The surface our nanobody covers is a largely hydrophobic patch of loop and strand, with helices on either side. It belongs to a BrnT family toxin from Pseudomonadota. Every structure here, and every shift in binding up or down, comes from computation, with no experiment to confirm it.

Here is the target: MKLEWDADKAALNLQKHGISFEDAALVFYDDGRIESYDGREDYGEDRWATIGLAVWSVLYVVYTVREEESIRIISARKAISHEQQQYREANS

And here is the starting nanobody: EVQLVESGGGLVQPGRSLTLSCAASGFTKPVLSMGWYRQAPGKQRELVAAISLRGTHYADSVKGRFTISRDNAKNSIYLQMNSLRPEDTALYYCAALFFETLRVYWGQGTQVTVSS

In silico complex, binder last:
């Protein structure tokens, strides 16, 4: 599994949400993470989401699959209460 | 009641070593992540070291000098601080992420002062 991202998007995400993509990447090593479909981008690329644990919080991370092995991080934010509850239930 | 208790702080000379301890209690589920932050007067609190699912994480300023370790049986972490410098002077806080709440809890802090 290869993780990648656009540096400008990472900087904007850090400014907007306080979450670095380096921290967000840790979510993909969480075996207890929850995967879901997040929607379609304007130009047809499917977006997926994962709810998983980084160092200090559960995050909601949006990504696309670029190549068979490549995951491109699009955005990351702290999970909201409902999403945190889903994570706890799936991992209890 | 969730509690984090730090110990091991004190006054030491530059170049010497110190070990901090932090014990977590008051919970029924595992602690997910634990770590150390520090805050010097007039400065922002900064990460020193943490243990998470992926392993250990260190601030650049302490890499090679500090080592974090964890005893899961005691829900405790330790910070071995070698080659201490005056710039390491700060109030050191233990932090822990508990599964039961998915929230970070903080200790009261232990003072480390590095001075001739």
């Amino acid at each position: 599994m290869k993780l990648e991202w656009d540096a400008d998007k990472a900087a904007l995400n850090l400014q907007k949400h306080g979450i670095s993509f380096e921290d967000a990447a840790l979510v993909f090593y969480d075996d207890g993470r929850i995967e879901s479909y997040d929607g379609r981008e304007d130009y047809g690329e499917d977006r997926w989401a994962t709810i998983g644990l980084a160092v200090w919080s559960v995050l909601y991370v949006v990504y696309t699959v670029r190549e068979e092995e490549s995951i491109r991080i699009i955005s990351a934010r702290k999970a909201i209460s409902h999403e945190q509850q889903q994570y706890r239930e799936a991992n209890s | 009641e969730v509690q984090l208790v730090e110990s091991g702080g004190g006054l030491v000379q530059p170049g010497r070593s110190l070990t901090l301890s932090c014990a977590a209690s008051g919970f029924t589920k595992p602690v997910l992540s634990m770590g150390w932050y520090r805050q010097a007067p007039g400065k922002q609190r900064e990460l020193v070291a943490a243990i998470s699912l992926r392993g250990t994480h260190y601030a650049d300023s302490v890499k090679g000098r500090f080592t974090i370790s964890r005893d899961n049986a005691k829900n405790s972490i330790y910070l071995q601080m070698n080659s201490l410098r005056p710039e390491d002077t700060a109030l050191y806080y233990c932090a822990a992420l508990f599964f039961e709440t998915l929230r970070v809890y903080w200790g009261q802090g232990t003072q480390v002062t590095v001075s001739s």

We number each chain sequentially, without an antibody scheme. At the outset, binder Ser33, Tyr37, Ala50, Ala95, Leu97 and Val104 surround target Trp56. CDR2 reaches toward target Leu26 and Tyr29, and CDR3 toward the helix carrying target Arg88. We compare each candidate with the best so far, the working design, and all substitutions are in the binder.

We begin with Ser33Gln and Arg54Gly. In CDR1, Ser33 hydrogen-bonds to the backbone of target Val55 and rests against Trp56, while Arg54, in CDR2, touches target Leu26 and Tyr29. This candidate scores far below the start. No reliable binding pose emerges, and we cannot divide the blame between the substitutions.

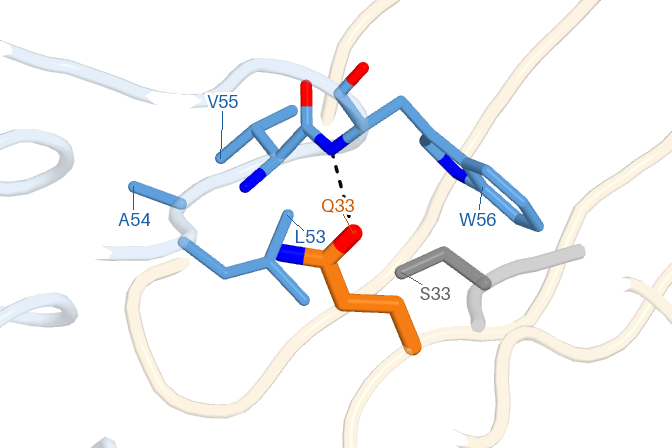
Ser33Gln beside target Leu53, Ala54, Val55 and Trp56, with the old side chain gray, the new one orange and target residues blue. Dashes in these pictures mark polar contacts in a single prediction; only those that persist from model to model count as bonds in the text.

Ser33Val changes only that serine, replacing its hydroxyl-bearing side chain with a branched, nonpolar one. It is predicted to weaken binding greatly. Again the nanobody cannot be placed with confidence; perhaps the target backbone here needs a small polar partner.

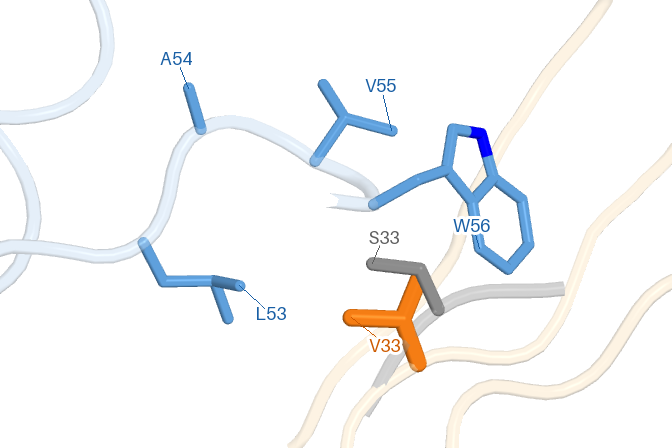
Ser33Val beside target Leu53 through Trp56.

Next come Gly55Ile and His57Ser, in CDR2. The glycine has no consistent partner, and the histidine lies against target Val55. The pair ranks better and enters the working design. Ile55 now meets target Leu26, while Ser57 makes no lasting contact. Binder Ser33 adds packing against target Val55, and binder Arg54 trades target Tyr29 for a salt bridge to Asp31. Covering an exposed leucine plausibly helps, although neither substitution is tested alone.

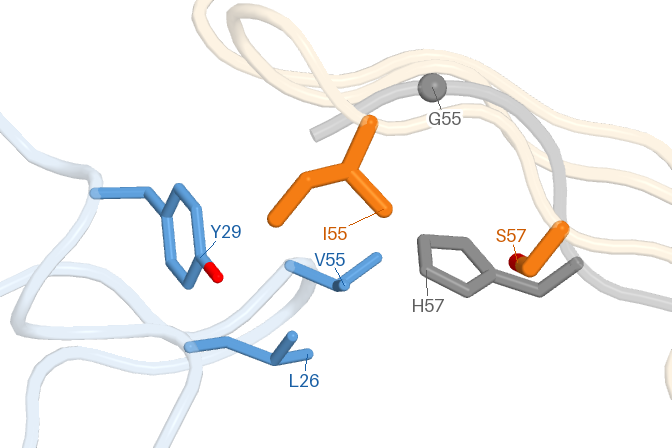
Gly55Ile and His57Ser near target Leu26, Tyr29 and Val55.

In CDR3, Phe99Val removes a ring that leans on target Arg88 and Asn91. This candidate is expected to be a stronger binder, so we keep it. Valine retains only Asn91. Elsewhere, binder Ile55 gains target Tyr29, and binder Ser33 loses its packing against Val55. A smaller side chain may sit more comfortably against this helix.

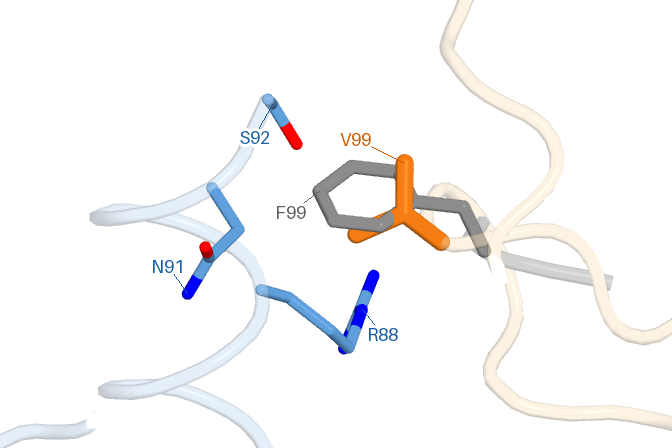
Phe99Val near target Arg88, Asn91 and Ser92.

Thr101Asp puts a negative charge at a CDR3 position with no regular target contact. The ranking is about the same, and threonine stays. The aspartate only grazes target Arg88, probably too loosely for the opposite charges to matter.

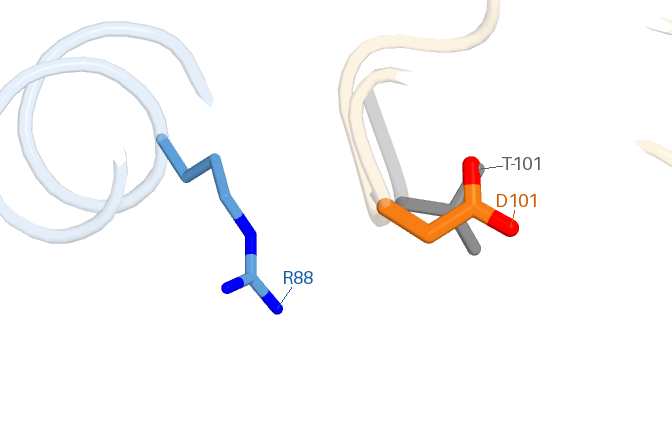
Thr101Asp beside target Arg88.

Now consider Gly35Met with Arg54Val. Gly35, in CDR1, just brushes target Trp56. Arg54 by now lies against target Tyr29, hydrogen-bonds to its backbone and pairs with Asp31. The combination is predicted to be very harmful, and it yields no dependable pose. Methionine could crowd the tryptophan, and valine cannot supply arginine's polar interactions; either might be responsible.

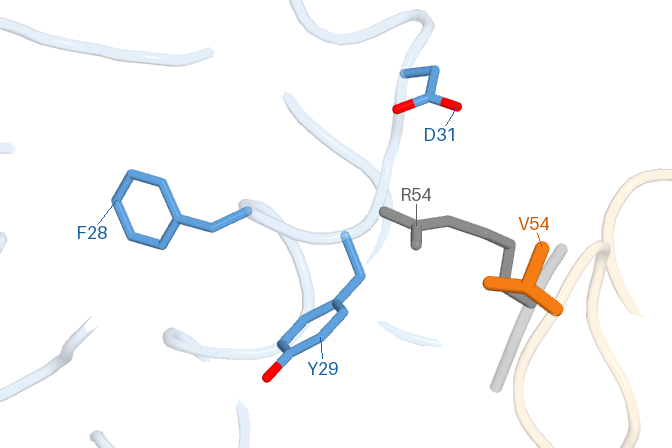
Arg54Val laid onto the earlier design's pose, with target Phe28, Tyr29 and Asp31.

Ser33Val returns in the current working design, where the serine still bonds to the target Val55 backbone and touches Trp56. It ranks far worse. This time we have a pose: valine contacts target Leu53, Val55 and Trp56, but the hydrogen bond is gone, and binder Ser52 and Leu53 lose their contacts. Extra nonpolar contact apparently cannot replace a well-placed hydroxyl.

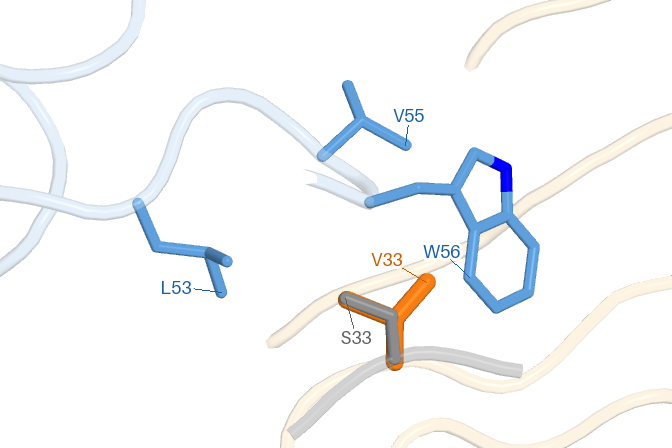
Ser33Val among target Leu53, Val55 and Trp56.

Val104Thr introduces a hydroxyl into a CDR3 side chain flanking target Trp56. The substitution is predicted to be harmless, but it offers no gain and is not kept. Threonine, similar in shape, preserves the contact.

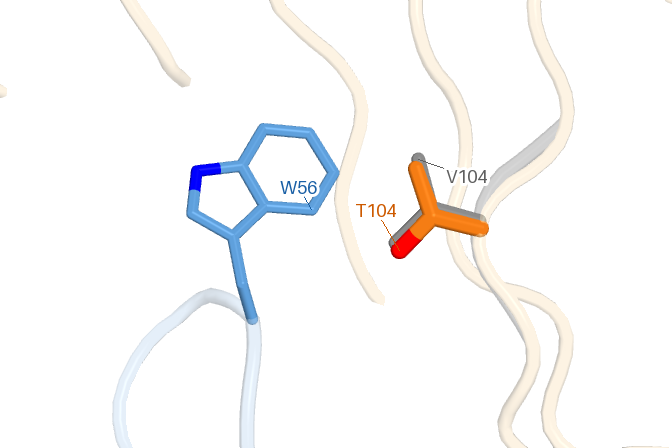
Val104Thr beside target Trp56.

Gly35Asp and Val99Leu alter the glycine that skims target Trp56 and the valine that meets target Asn91. This candidate scores far below the working design, with no trustworthy pose. Burying a charge beside the tryptophan would be costly, though the leucine may contribute too.

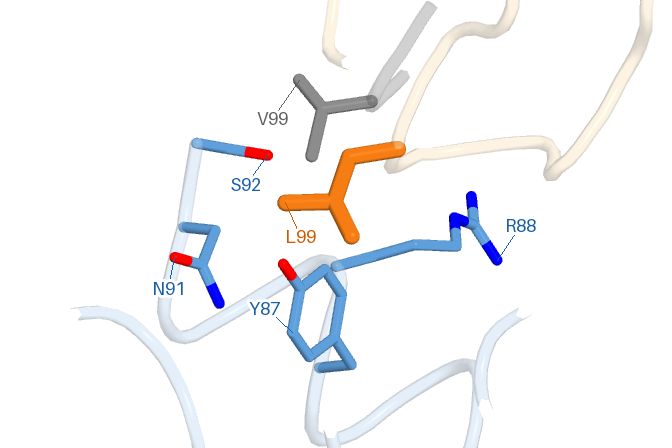
Val99Leu laid onto the earlier design's pose, with target Tyr87, Arg88, Asn91 and Ser92.

Ser33Ala and Leu97Arg change two neighbours of target Trp56: the serine bonded to the Val55 backbone, and a CDR3 leucine. Together they are predicted to weaken binding sharply. The docking is uncertain, so we can only suspect the missing hydroxyl, the charge in a hydrophobic pocket, or both.

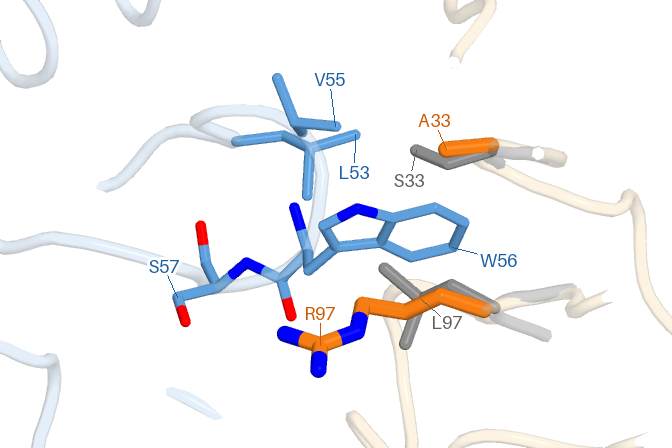
Ser33Ala and Leu97Arg laid onto the earlier design's pose, with target Leu53, Val55, Trp56 and Ser57.

Back in CDR2, Ser52Asn enlarges a residue resting on target Val55. It ranks worse. Asparagine barely reaches target Ala54. Although binder Leu97 gains target Leu53, the binder's own Leu53 loses its contacts, and binder Arg54 loses its hydrogen bond to Tyr29. The larger side chain may nudge the loop out of place.

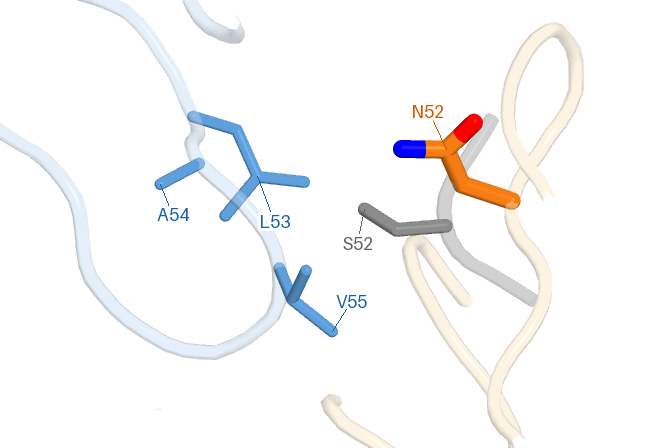
Ser52Asn near target Leu53, Ala54 and Val55.

Next door, Leu53Ser shortens the binder leucine that touches target Asp30 and Leu53. This is predicted to be helpful, and it joins the working design. Serine hydrogen-bonds to the backbone of target Tyr29, while binder Pro30 gains target Ser92 and binder Leu97 gains target Leu53. A small polar group seems better suited than leucine to exposed backbone beside an aspartate.

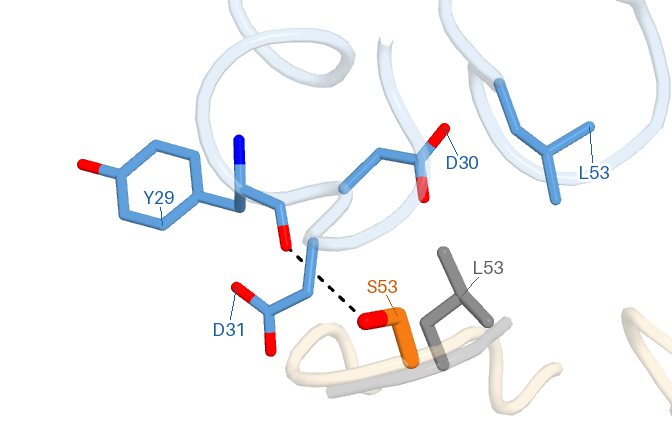
Leu53Ser with target Tyr29, Asp30, Asp31 and Leu53.

Leu32Val and Ile55Val each trim one carbon, from the CDR1 leucine on target Leu53 and the isoleucine on target Leu26 and Tyr29. The candidate is expected to be a much weaker binder. Both valines keep those partners, and only binder Pro30's contact with target Ser92 disappears. The contacts do not explain so large a drop.

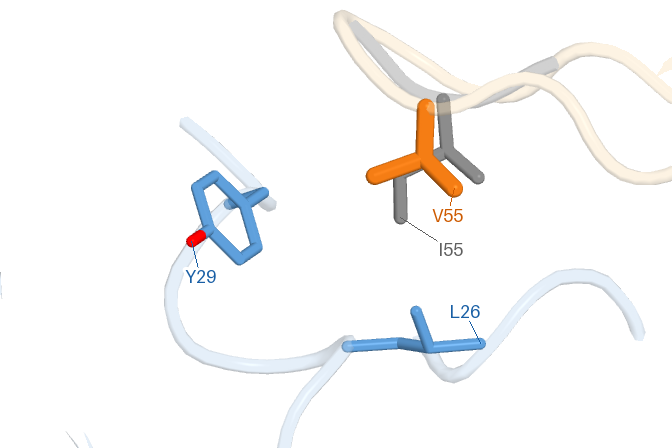
Ile55Val beside target Leu26 and Tyr29.

Val104Met swaps the valine against target Trp56 for something longer and more flexible. It scores about level with the working design, which stays as it is. Methionine also touches the tryptophan, suggesting that this side of the pocket accommodates different shapes.

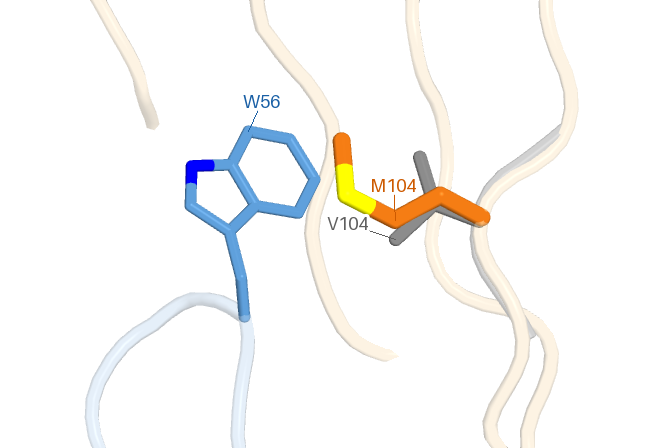
Val104Met beside target Trp56.

Ala96Trp places a large ring in CDR3, where alanine only skirts target Trp56. It is predicted to be harmful. The ring likewise makes only glancing contact, and binder Leu97 loses target Leu53, so the bulk probably disturbs its neighbour for no return.

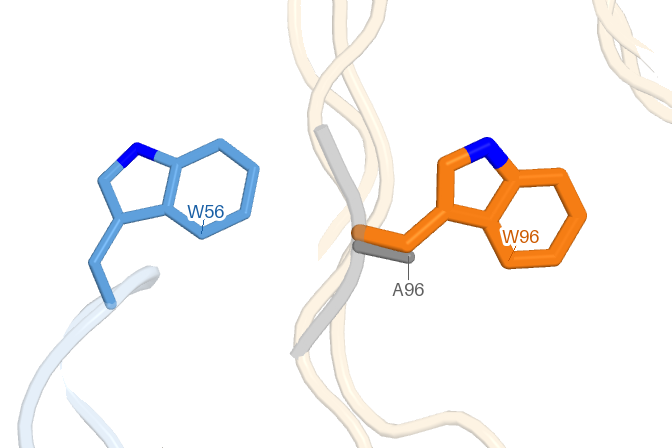
Ala96Trp near target Trp56.

Leu102Gly removes a CDR3 side chain spanning target Val58, Gln84 and Arg88. This candidate ranks far worse, and no convincing complex is found. The leucine likely anchors CDR3 between strand and helix, and glycine may also loosen the loop.

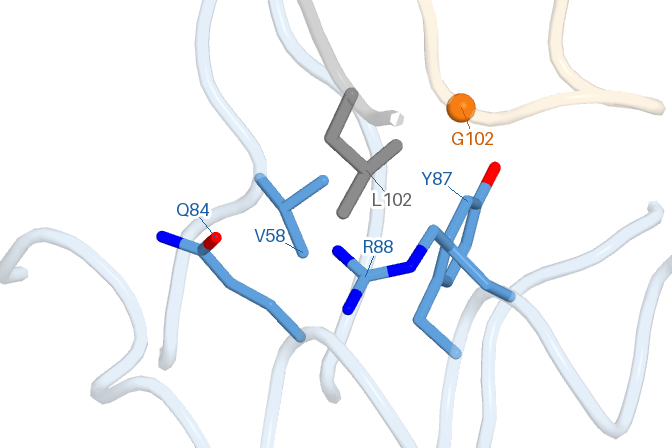
Leu102Gly with target Val58, Gln84, Tyr87 and Arg88.

Leu32Met lengthens the binder residue lying on target Leu53. It scores far below the working design. Methionine keeps that partner and adds target Tyr87 and Asn91, and binder Leu102 also reaches Tyr87, but binder Pro30 loses target Ser92. A shift in CDR1 is possible, though the contacts leave the size of the loss unexplained.

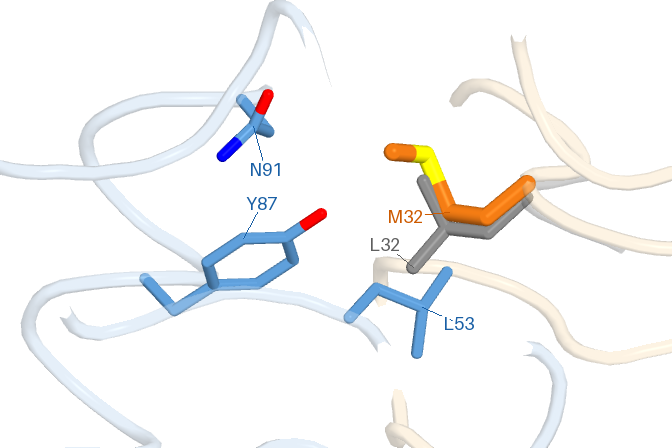
Leu32Met with target Leu53, Tyr87 and Asn91.

The best design overall therefore carries Leu53Ser, Gly55Ile, His57Ser and Phe99Val. It ranks far better than the start, and its interface is predicted with moderate confidence.

Here is its sequence: EVQLVESGGGLVQPGRSLTLSCAASGFTKPVLSMGWYRQAPGKQRELVAAISSRITSYADSVKGRFTISRDNAKNSIYLQMNSLRPEDTALYYCAALFVETLRVYWGQGTQVTVSS

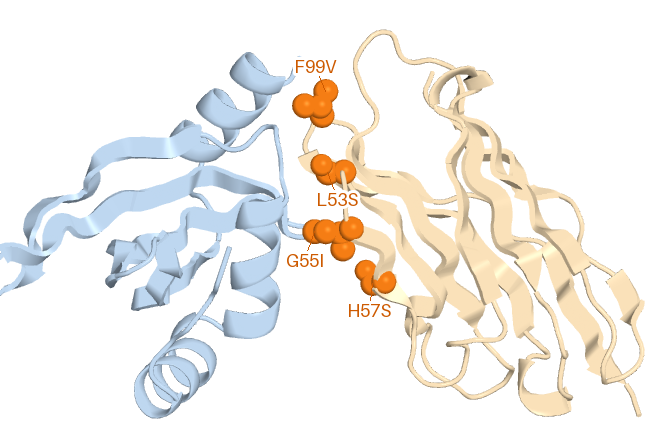
The whole final complex, with the target pale blue, the binder pale orange and side chains that differ from the start as orange spheres.

So what does this target want? The predictions favor an uncharged pocket around its Trp56, formed by binder Tyr37, which also hydrogen-bonds to it, along with Ala50, Ala95, Leu97 and position 104, where valine, threonine and methionine all serve. They favor small serines at binder positions 33 and 53, bonding to target backbone, and at 52, against target Val55.

Around that core, the favored binder has Ile55 over target Leu26 and Tyr29, Arg54 paired with target Asp31, Leu32 on target Leu53, a compact Val99 against target Asn91, and Leu102 bridging strand and helix. The predictions argue against losing the hydroxyl at binder position 33, adding bulk at 52 or 96, and replacing Leu32 or stripping Leu102. More tentatively, since the evidence comes from paired substitutions, they also argue against large or charged side chains at binder positions 35 and 97, beside the target's tryptophan.